# Reading a nanobody's interface with a globin

The starting design is a nanobody that meets its globin target through all three binding loops, CDR1, CDR2 and CDR3. Structures and outcomes alike are computed, so a model's scoring settles each comparison, with no experiment behind it.

Target sequence: MAMLYDEVGGSEFFVRLVDCFYEGVVQDIVLWPLYPDHDDLAGARERLTLFLIQYWGGPTTYSDERGHPRLRQRHFPFAIGELERDRWMLHMQAAVDECATDPNIHAQLTEYMTNAAQHMINR

Starting nanobody: QVQLVESGGGLVQPGGSLRLSCAASGISLDFVDVGWYRQAPGKQRELVARSDLFGSIDYADSVKGRFTISRDNDKSTVYLQMNSLKPEDTAVYYCNIAPINLLLMDDEDSWGQGTQVTVSS

Here is the predicted structure of the unmutated complex.
Amino acid sequence: MAMLYDEVGGSEFFVRLVDCFYEGVVQDIVLWPLYPDHDDLAGARERLTLFLIQYWGGPTTYSDERGHPRLRQRHFPFAIGELERDRWMLHMQAAVDECATDPNIHAQLTEYMTNAAQHMINR
Amino acid sequence: QVQLVESGGGLVQPGGSLRLSCAASGISLDFVDVGWYRQAPGKQRELVARSDLFGSIDYADSVKGRFTISRDNDKSTVYLQMNSLKPEDTAVYYCNIAPINLLLMDDEDSWGQGTQVTVSS
């Protein structure tokens, strides 16, 4: 049984998807201020890319690298509400529209991202 | 507010068992990593067991084969089953929840107040 990861051609698809997403985020006056390091998005891009790869059936790199506890520190001081969720989804939907030309893949990604966006609200 | 309440600690003889519970409120466990940490007097807090949202589990070497982390997302509860307890397991045990915030992929952990486990004959 093929996983979506295999159907989209593997890691390269998710790298492109996340790159498209962040192209929108860096210009968004609601979302961009929430990012702590404007000079280096490489970490954020990598973490989201690895997460999506693993979620959709690719290598378990995300879990392998997070197995060591990070003594996280602080912390995101902002509330994430419906405005931030909607802006996140705006850019993610645009990325899915750009990258996922197969209607079945597009539908699966859109459904997942819509549900995932709801879970990012912290109020 | 996220709130974590541990229970199930206590005094137990070597070789005994305890089951720790951590009740979470104010957060869905569907998009979080969960874990148990412990701190003995005069020592730094150390990882005991961690379960990520994908189901990958990591244990400290000193507890492998004796402790089992689990969770029930529908009940918003995280568990630590501790078997074959030894005096060196004596510590305050803390529940930890690490949200996976897809916006940032990095958010603040939540910690419980801790529950004391004492293994003594």

Numbering is sequential along each chain, with no antibody scheme applied. In CDR1, Phe31 rests on target Ala116 and His119, and Asp33 forms a salt bridge with target Arg66. In CDR2, Phe54 sits against target Phe51, Gln54, Tyr55 and Tyr62. CDR3 lays a hydrophobic stretch, Leu102 through Met105, across a surface that includes target Tyr35, Phe51, Phe76 and Trp88.

Each step modifies the parent sequence, the best design so far, and is judged against it.

## Step 1

What happens with aspartate in place of Ser28 and arginine in place of Asp30 in CDR1, plus valine in place of Leu104 and glutamate in place of Asp109 in CDR3?

Prediction: The modelled interface improves greatly, and all four substitutions are kept. Positions 28 and 30 previously only grazed target His119. Now Asp28 lies against it and hydrogen-bonds to it through the binder backbone, while Arg30 pairs with target Glu111. Val104 keeps target Phe76 and trades Tyr35 packing for a backbone hydrogen bond to Arg47. Glu109 finds no lasting partner. Firmer CDR1 anchoring may contribute, but this step cannot apportion credit.

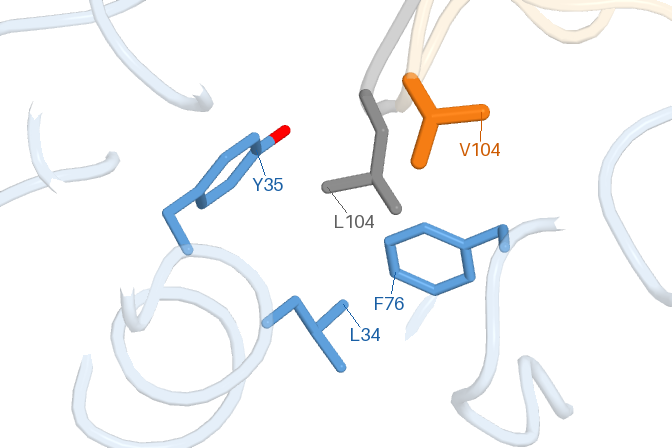
Valine in place of Leu104 near target Leu34, Tyr35 and Phe76, with the old side chain gray, the new one orange and target residues blue. These views use one predicted model apiece and draw its polar contacts as dashes; the text counts only contacts that most of the models share.

## Step 2

How does leucine in place of Pro99, in CDR3, fare?

Prediction: It outperforms the parent sequence in silico and is carried forward. Proline had no stable contact, whereas leucine reaches target His119, probably covering more of the ring with nonpolar surface. Binder Asp107 also gains a salt bridge with target Arg72.

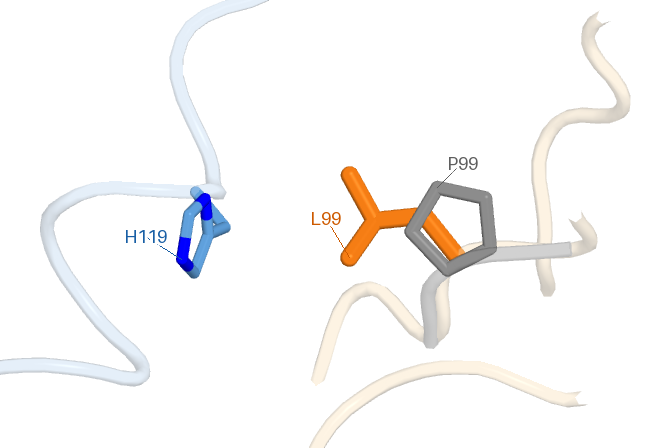
Leucine in place of Pro99, with target His119.

## Step 3

What follows from asparagine in place of Asp28 (CDR1), leucine in place of Phe54 (CDR2), leucine in place of Asn101 and glutamate in place of Met105 (both CDR3)?

Prediction: The set is predicted to destabilize the complex severely and is dropped. The binder shifts, and its Arg30 loses target Glu111. Asn28 hydrogen-bonds to the target backbone, Leu54 keeps phenylalanine's neighbors, and Leu101 adds packing on target Phe51 and Trp88. Glu105 bridges to target Arg47 and Arg72 but abandons methionine's contacts with Leu48, Phe51 and Tyr62. A charge may suit that nonpolar site poorly, though no substitution is isolated.

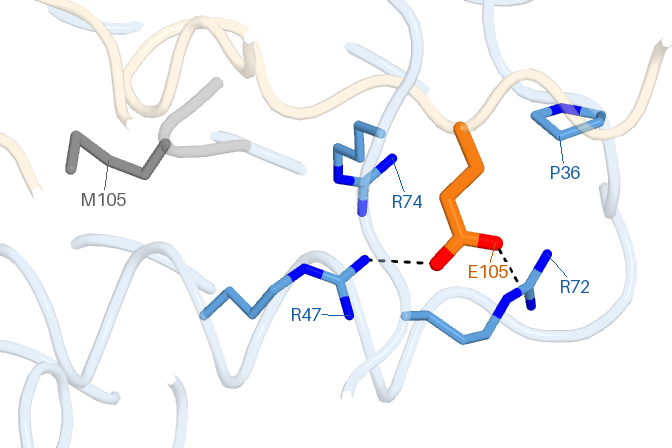
Glutamate in place of Met105, with the old binder laid onto the new pose, near target Pro36, Arg47, Arg72 and Arg74.

## Step 4

What comes of glycine in place of Arg30 and alanine in place of Val34 (CDR1), threonine in place of Asp58 (CDR2), and proline in place of Ile100 (CDR3)?

Prediction: The modelled interface deteriorates sharply, so the parent sequence stays. Glycine cannot keep the salt bridge to target Glu111, one plausible cause among several. Pro100 touches target Phe51 as isoleucine did, and positions 34 and 58 have no steady contact before or after, although they could affect loop shape.

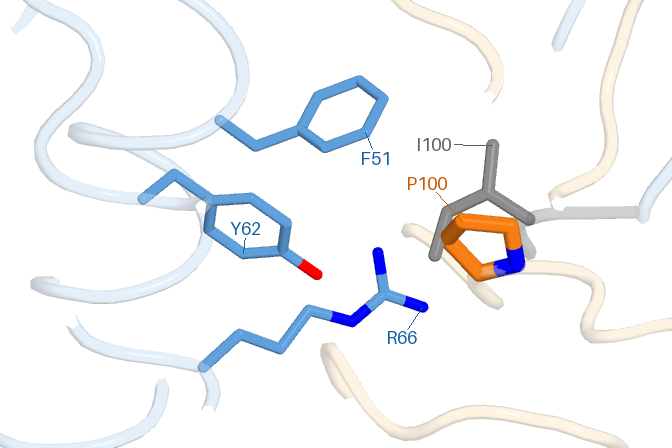
Proline in place of Ile100, with target Phe51, Tyr62 and Arg66.

## Step 5

What does isoleucine in place of Glu108, in CDR3, do?

Prediction: The two designs are about level by the score, and glutamate stays. It has no regular partner, and isoleucine merely brushes target Asn122, suggesting a peripheral position. Elsewhere, binder Leu53 loses target Tyr55 and binder Asp106 loses its salt bridge to target Arg74, without evident cost.

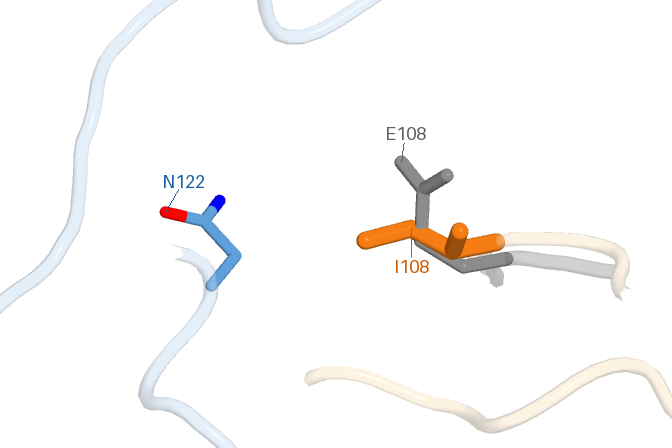
Isoleucine in place of Glu108, with target Asn122.

## Step 6

How does the complex respond to isoleucine in place of Asp106, in CDR3?

Prediction: This substitution is expected to hurt and is not kept. Aspartate lay against target Arg74 and paired with its charge; isoleucine touches target Gln73 and Phe76 instead. An acid may suit this arginine-rich loop better, although step 5 lost the same bridge harmlessly, so that bridge alone is an incomplete explanation.

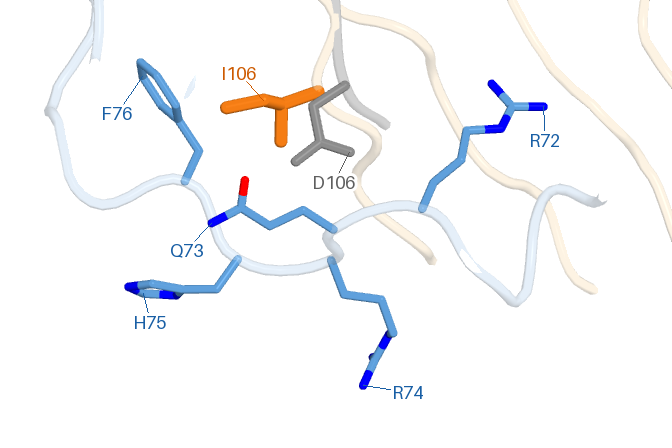
Isoleucine in place of Asp106, with target residues Arg72 through Phe76.

## Step 7

What is the effect of phenylalanine in place of Leu103, in CDR3?

Prediction: The variant is inferior by the score, and leucine remains. Leucine packs among target Leu34, Ile80, Trp88 and Met120, with a backbone hydrogen bond to Tyr35. Phenylalanine extends the packing to Leu31, Tyr35 and Phe76 but loses that bond. The rigid ring may fit awkwardly despite touching more of the target.

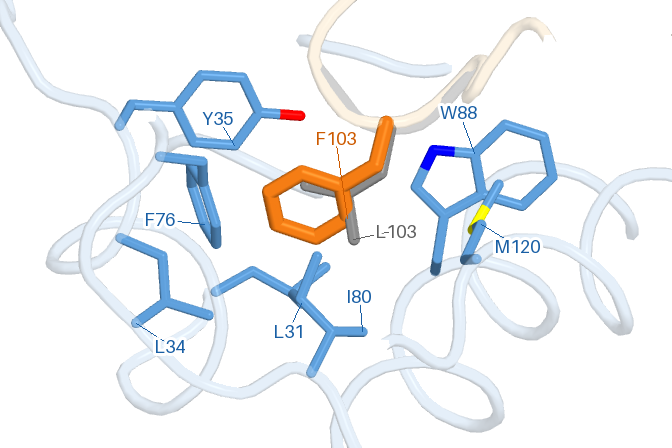
Phenylalanine in place of Leu103, among target Leu31, Leu34, Tyr35, Phe76, Ile80, Trp88 and Met120.

## Step 8

What results from glycine in place of Asp28, in CDR1?

Prediction: It underperforms badly in silico and is discarded. The packing and backbone hydrogen bond to target His119 dwindle to a glancing touch. Binder Arg30 also loses target Glu111, and binder Asn101 loses its packing on target Met120. Aspartate may help hold CDR1 in a shape that flexible glycine cannot maintain.

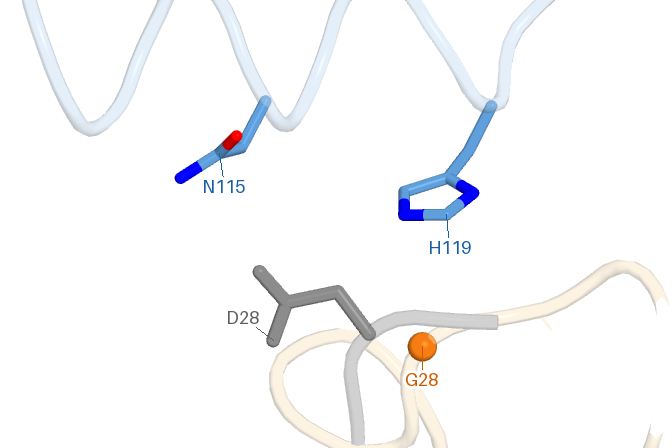
Glycine in place of Asp28, with target Asn115 and His119.

## Step 9

How does asparagine in place of Phe54, in CDR2, compare?

Prediction: A large destabilization is predicted, so phenylalanine is retained. Its ring lay against target Phe51, Gln54, Tyr55 and Tyr62, whereas asparagine touches only target Met3. Binder Asp28 also lets go of target His119. A small polar side chain apparently cannot occupy this aromatic patch, and the disturbance reaches CDR1.

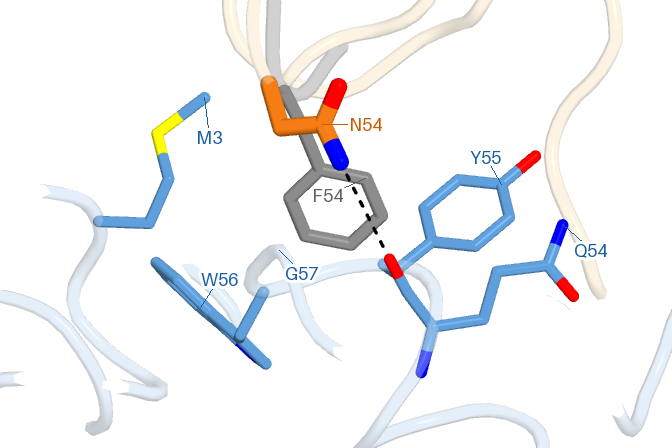
Asparagine in place of Phe54, with the old binder laid onto the new pose, near target Met3, Gln54, Tyr55, Trp56 and Gly57.

## Step 10

What happens with lysine in place of Leu53, in CDR2?

Prediction: The variant is superior by the score and becomes the parent sequence. Leucine touched target Phe51 and Tyr55. Lysine keeps only Phe51, presumably through its hydrocarbon stem, and brings a positive charge near target Arg66, which would ordinarily repel it. These contacts do not explain the gain.

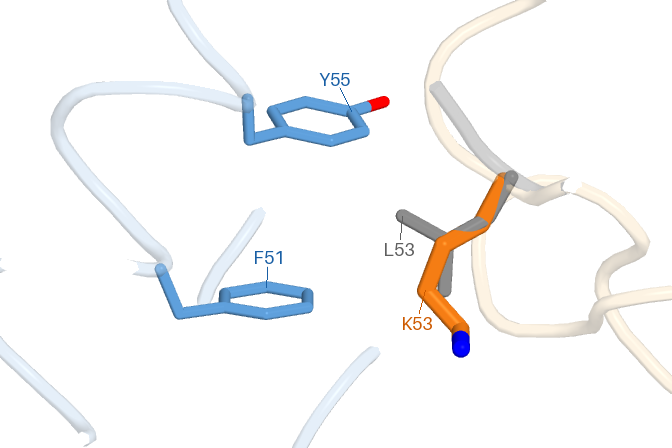
Lysine in place of Leu53, with target Phe51 and Tyr55.

## Step 11

What does leucine in place of Met105, in CDR3, change?

Prediction: The modelled interface neither improves nor deteriorates appreciably, and methionine stays. Both side chains pack against target Arg47, Leu48, Phe51 and Tyr62, suggesting that either medium-sized nonpolar residue can serve. Binder Asp106 gains a salt bridge with target Arg66, while binder Leu102 loses target Leu48.

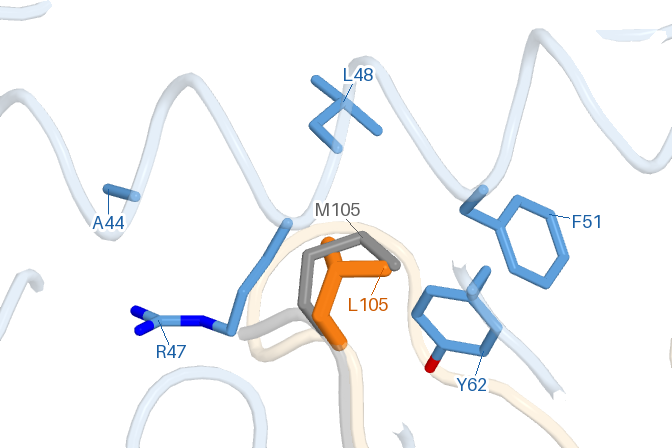
Leucine in place of Met105, with target Ala44, Arg47, Leu48, Phe51 and Tyr62.

## Step 12

How does valine in place of Leu103, in CDR3, fare?

Prediction: The substitution is predicted to destabilize the complex and is set aside. Valine keeps target Phe76 and Met120 and picks up Tyr35, but no longer reaches Leu34, Ile80 or Trp88. Binder Asn101 also loses its hydrogen bond to the target's Met120 backbone. Together with step 7, this suggests a pocket matched to leucine's size and shape.

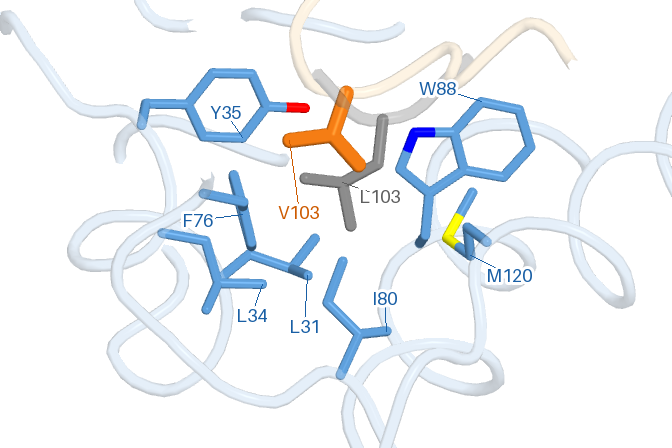
Valine in place of Leu103, among target Leu31, Leu34, Tyr35, Phe76, Ile80, Trp88 and Met120.

## Step 13

What follows from glutamate in place of Asp28, in CDR1?

Prediction: The modelled interface deteriorates, and aspartate is kept. Glutamate settles on target Asn115, giving up both the packing and the backbone hydrogen bond to His119, which binder Ile27 now touches. Since the charge is unchanged, aspartate's shorter geometry probably matters.

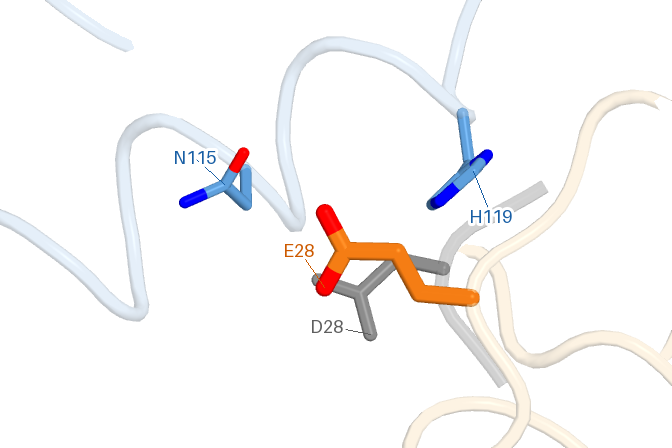
Glutamate in place of Asp28, with target Asn115 and His119.

## Step 14

What comes of arginine in place of Gly26 and serine in place of Asp33 (CDR1), with aspartate in place of Leu102 and arginine in place of Val104 (CDR3)?

Prediction: The combination is far inferior by the score and is dropped. The model cannot place the binder reliably, so new contacts are unknown. Previously, Gly26 skimmed target His119, Asp33 paired with target Arg66, Leu102 packed on target Leu48, Phe51, Trp88 and Ala116, and Val104 on target Phe76. Burying charges there would probably be costly, but the four effects cannot be separated.

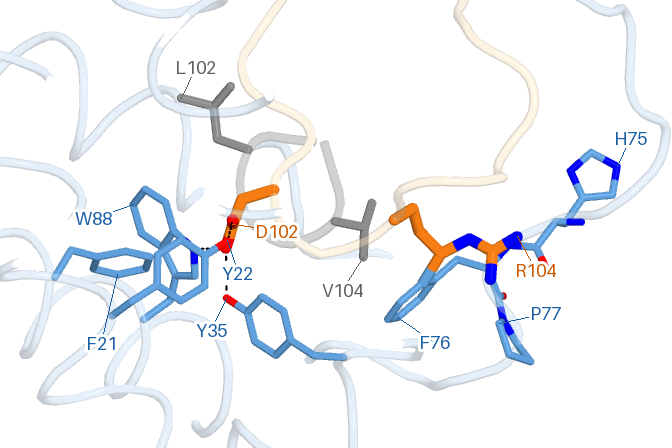
Aspartate in place of Leu102 and arginine in place of Val104, with target residues including Tyr35, Phe76 and Trp88.

## Step 15

What is the effect of tryptophan in place of Arg30, in CDR1?

Prediction: It is expected to hurt considerably, and arginine remains. The salt bridge to target Glu111 gives way to packing on Asn115 and His119. The binder shifts, with its Phe31 leaving target Asn115 and its Leu99 leaving target His119. As with glycine in step 4, losing the charge pair may loosen CDR1, and added bulk does not appear to compensate.

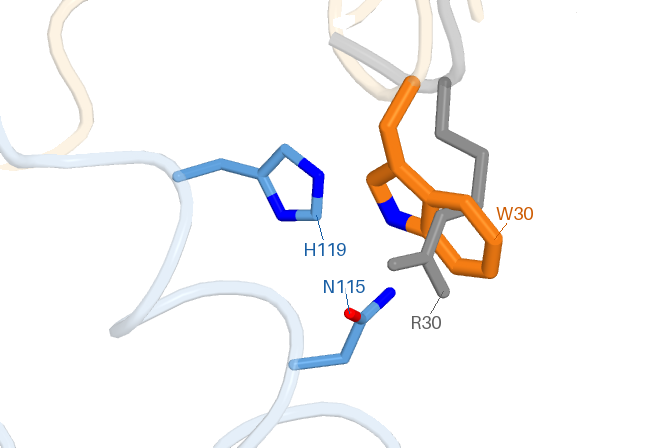
Tryptophan in place of Arg30, with the old binder laid onto the new pose, near target Asn115 and His119.

## What this target wants

The best design carries the substitutions from steps 1, 2 and 10. It far outperforms the start in silico, and its interface is modelled with confidence.

Final nanobody: QVQLVESGGGLVQPGGSLRLSCAASGIDLRFVDVGWYRQAPGKQRELVARSDKFGSIDYADSVKGRFTISRDNDKSTVYLQMNSLKPEDTAVYYCNIALINLLVMDDEESWGQGTQVTVSS

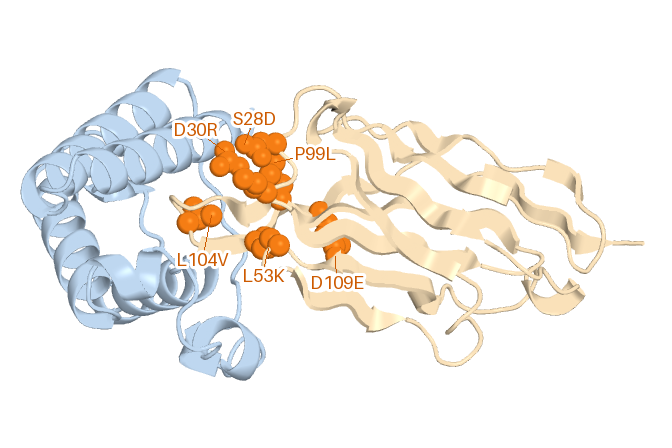
The whole final complex, with the target pale blue, the binder pale orange and side chains that differ from the start as orange spheres.

Along the target helix bearing Glu111 and His119, the predictions favor a short aspartate at binder position 28, arginine at 30 to pair with Glu111, and leucine at 99 against His119. Binder Phe31, never varied, packs on the same helix.

They also favor a nonpolar center: phenylalanine at binder position 54 against the target's aromatic patch, leucine at 103 beside target Trp88, and methionine or leucine at 105. Binder Leu102 and Val104 complete this surface, though neither is tested alone. Around it, aspartate is preferred to isoleucine at 106, lysine to leucine at 53 for unclear reasons, and 108 tolerates either residue tried.

The predictions argue against glycine or glutamate at 28, losing the positive charge at 30, a small polar residue at 54, and resizing Leu103. Charges within CDR3's hydrophobic stretch also look risky, although that evidence comes only from combined substitutions.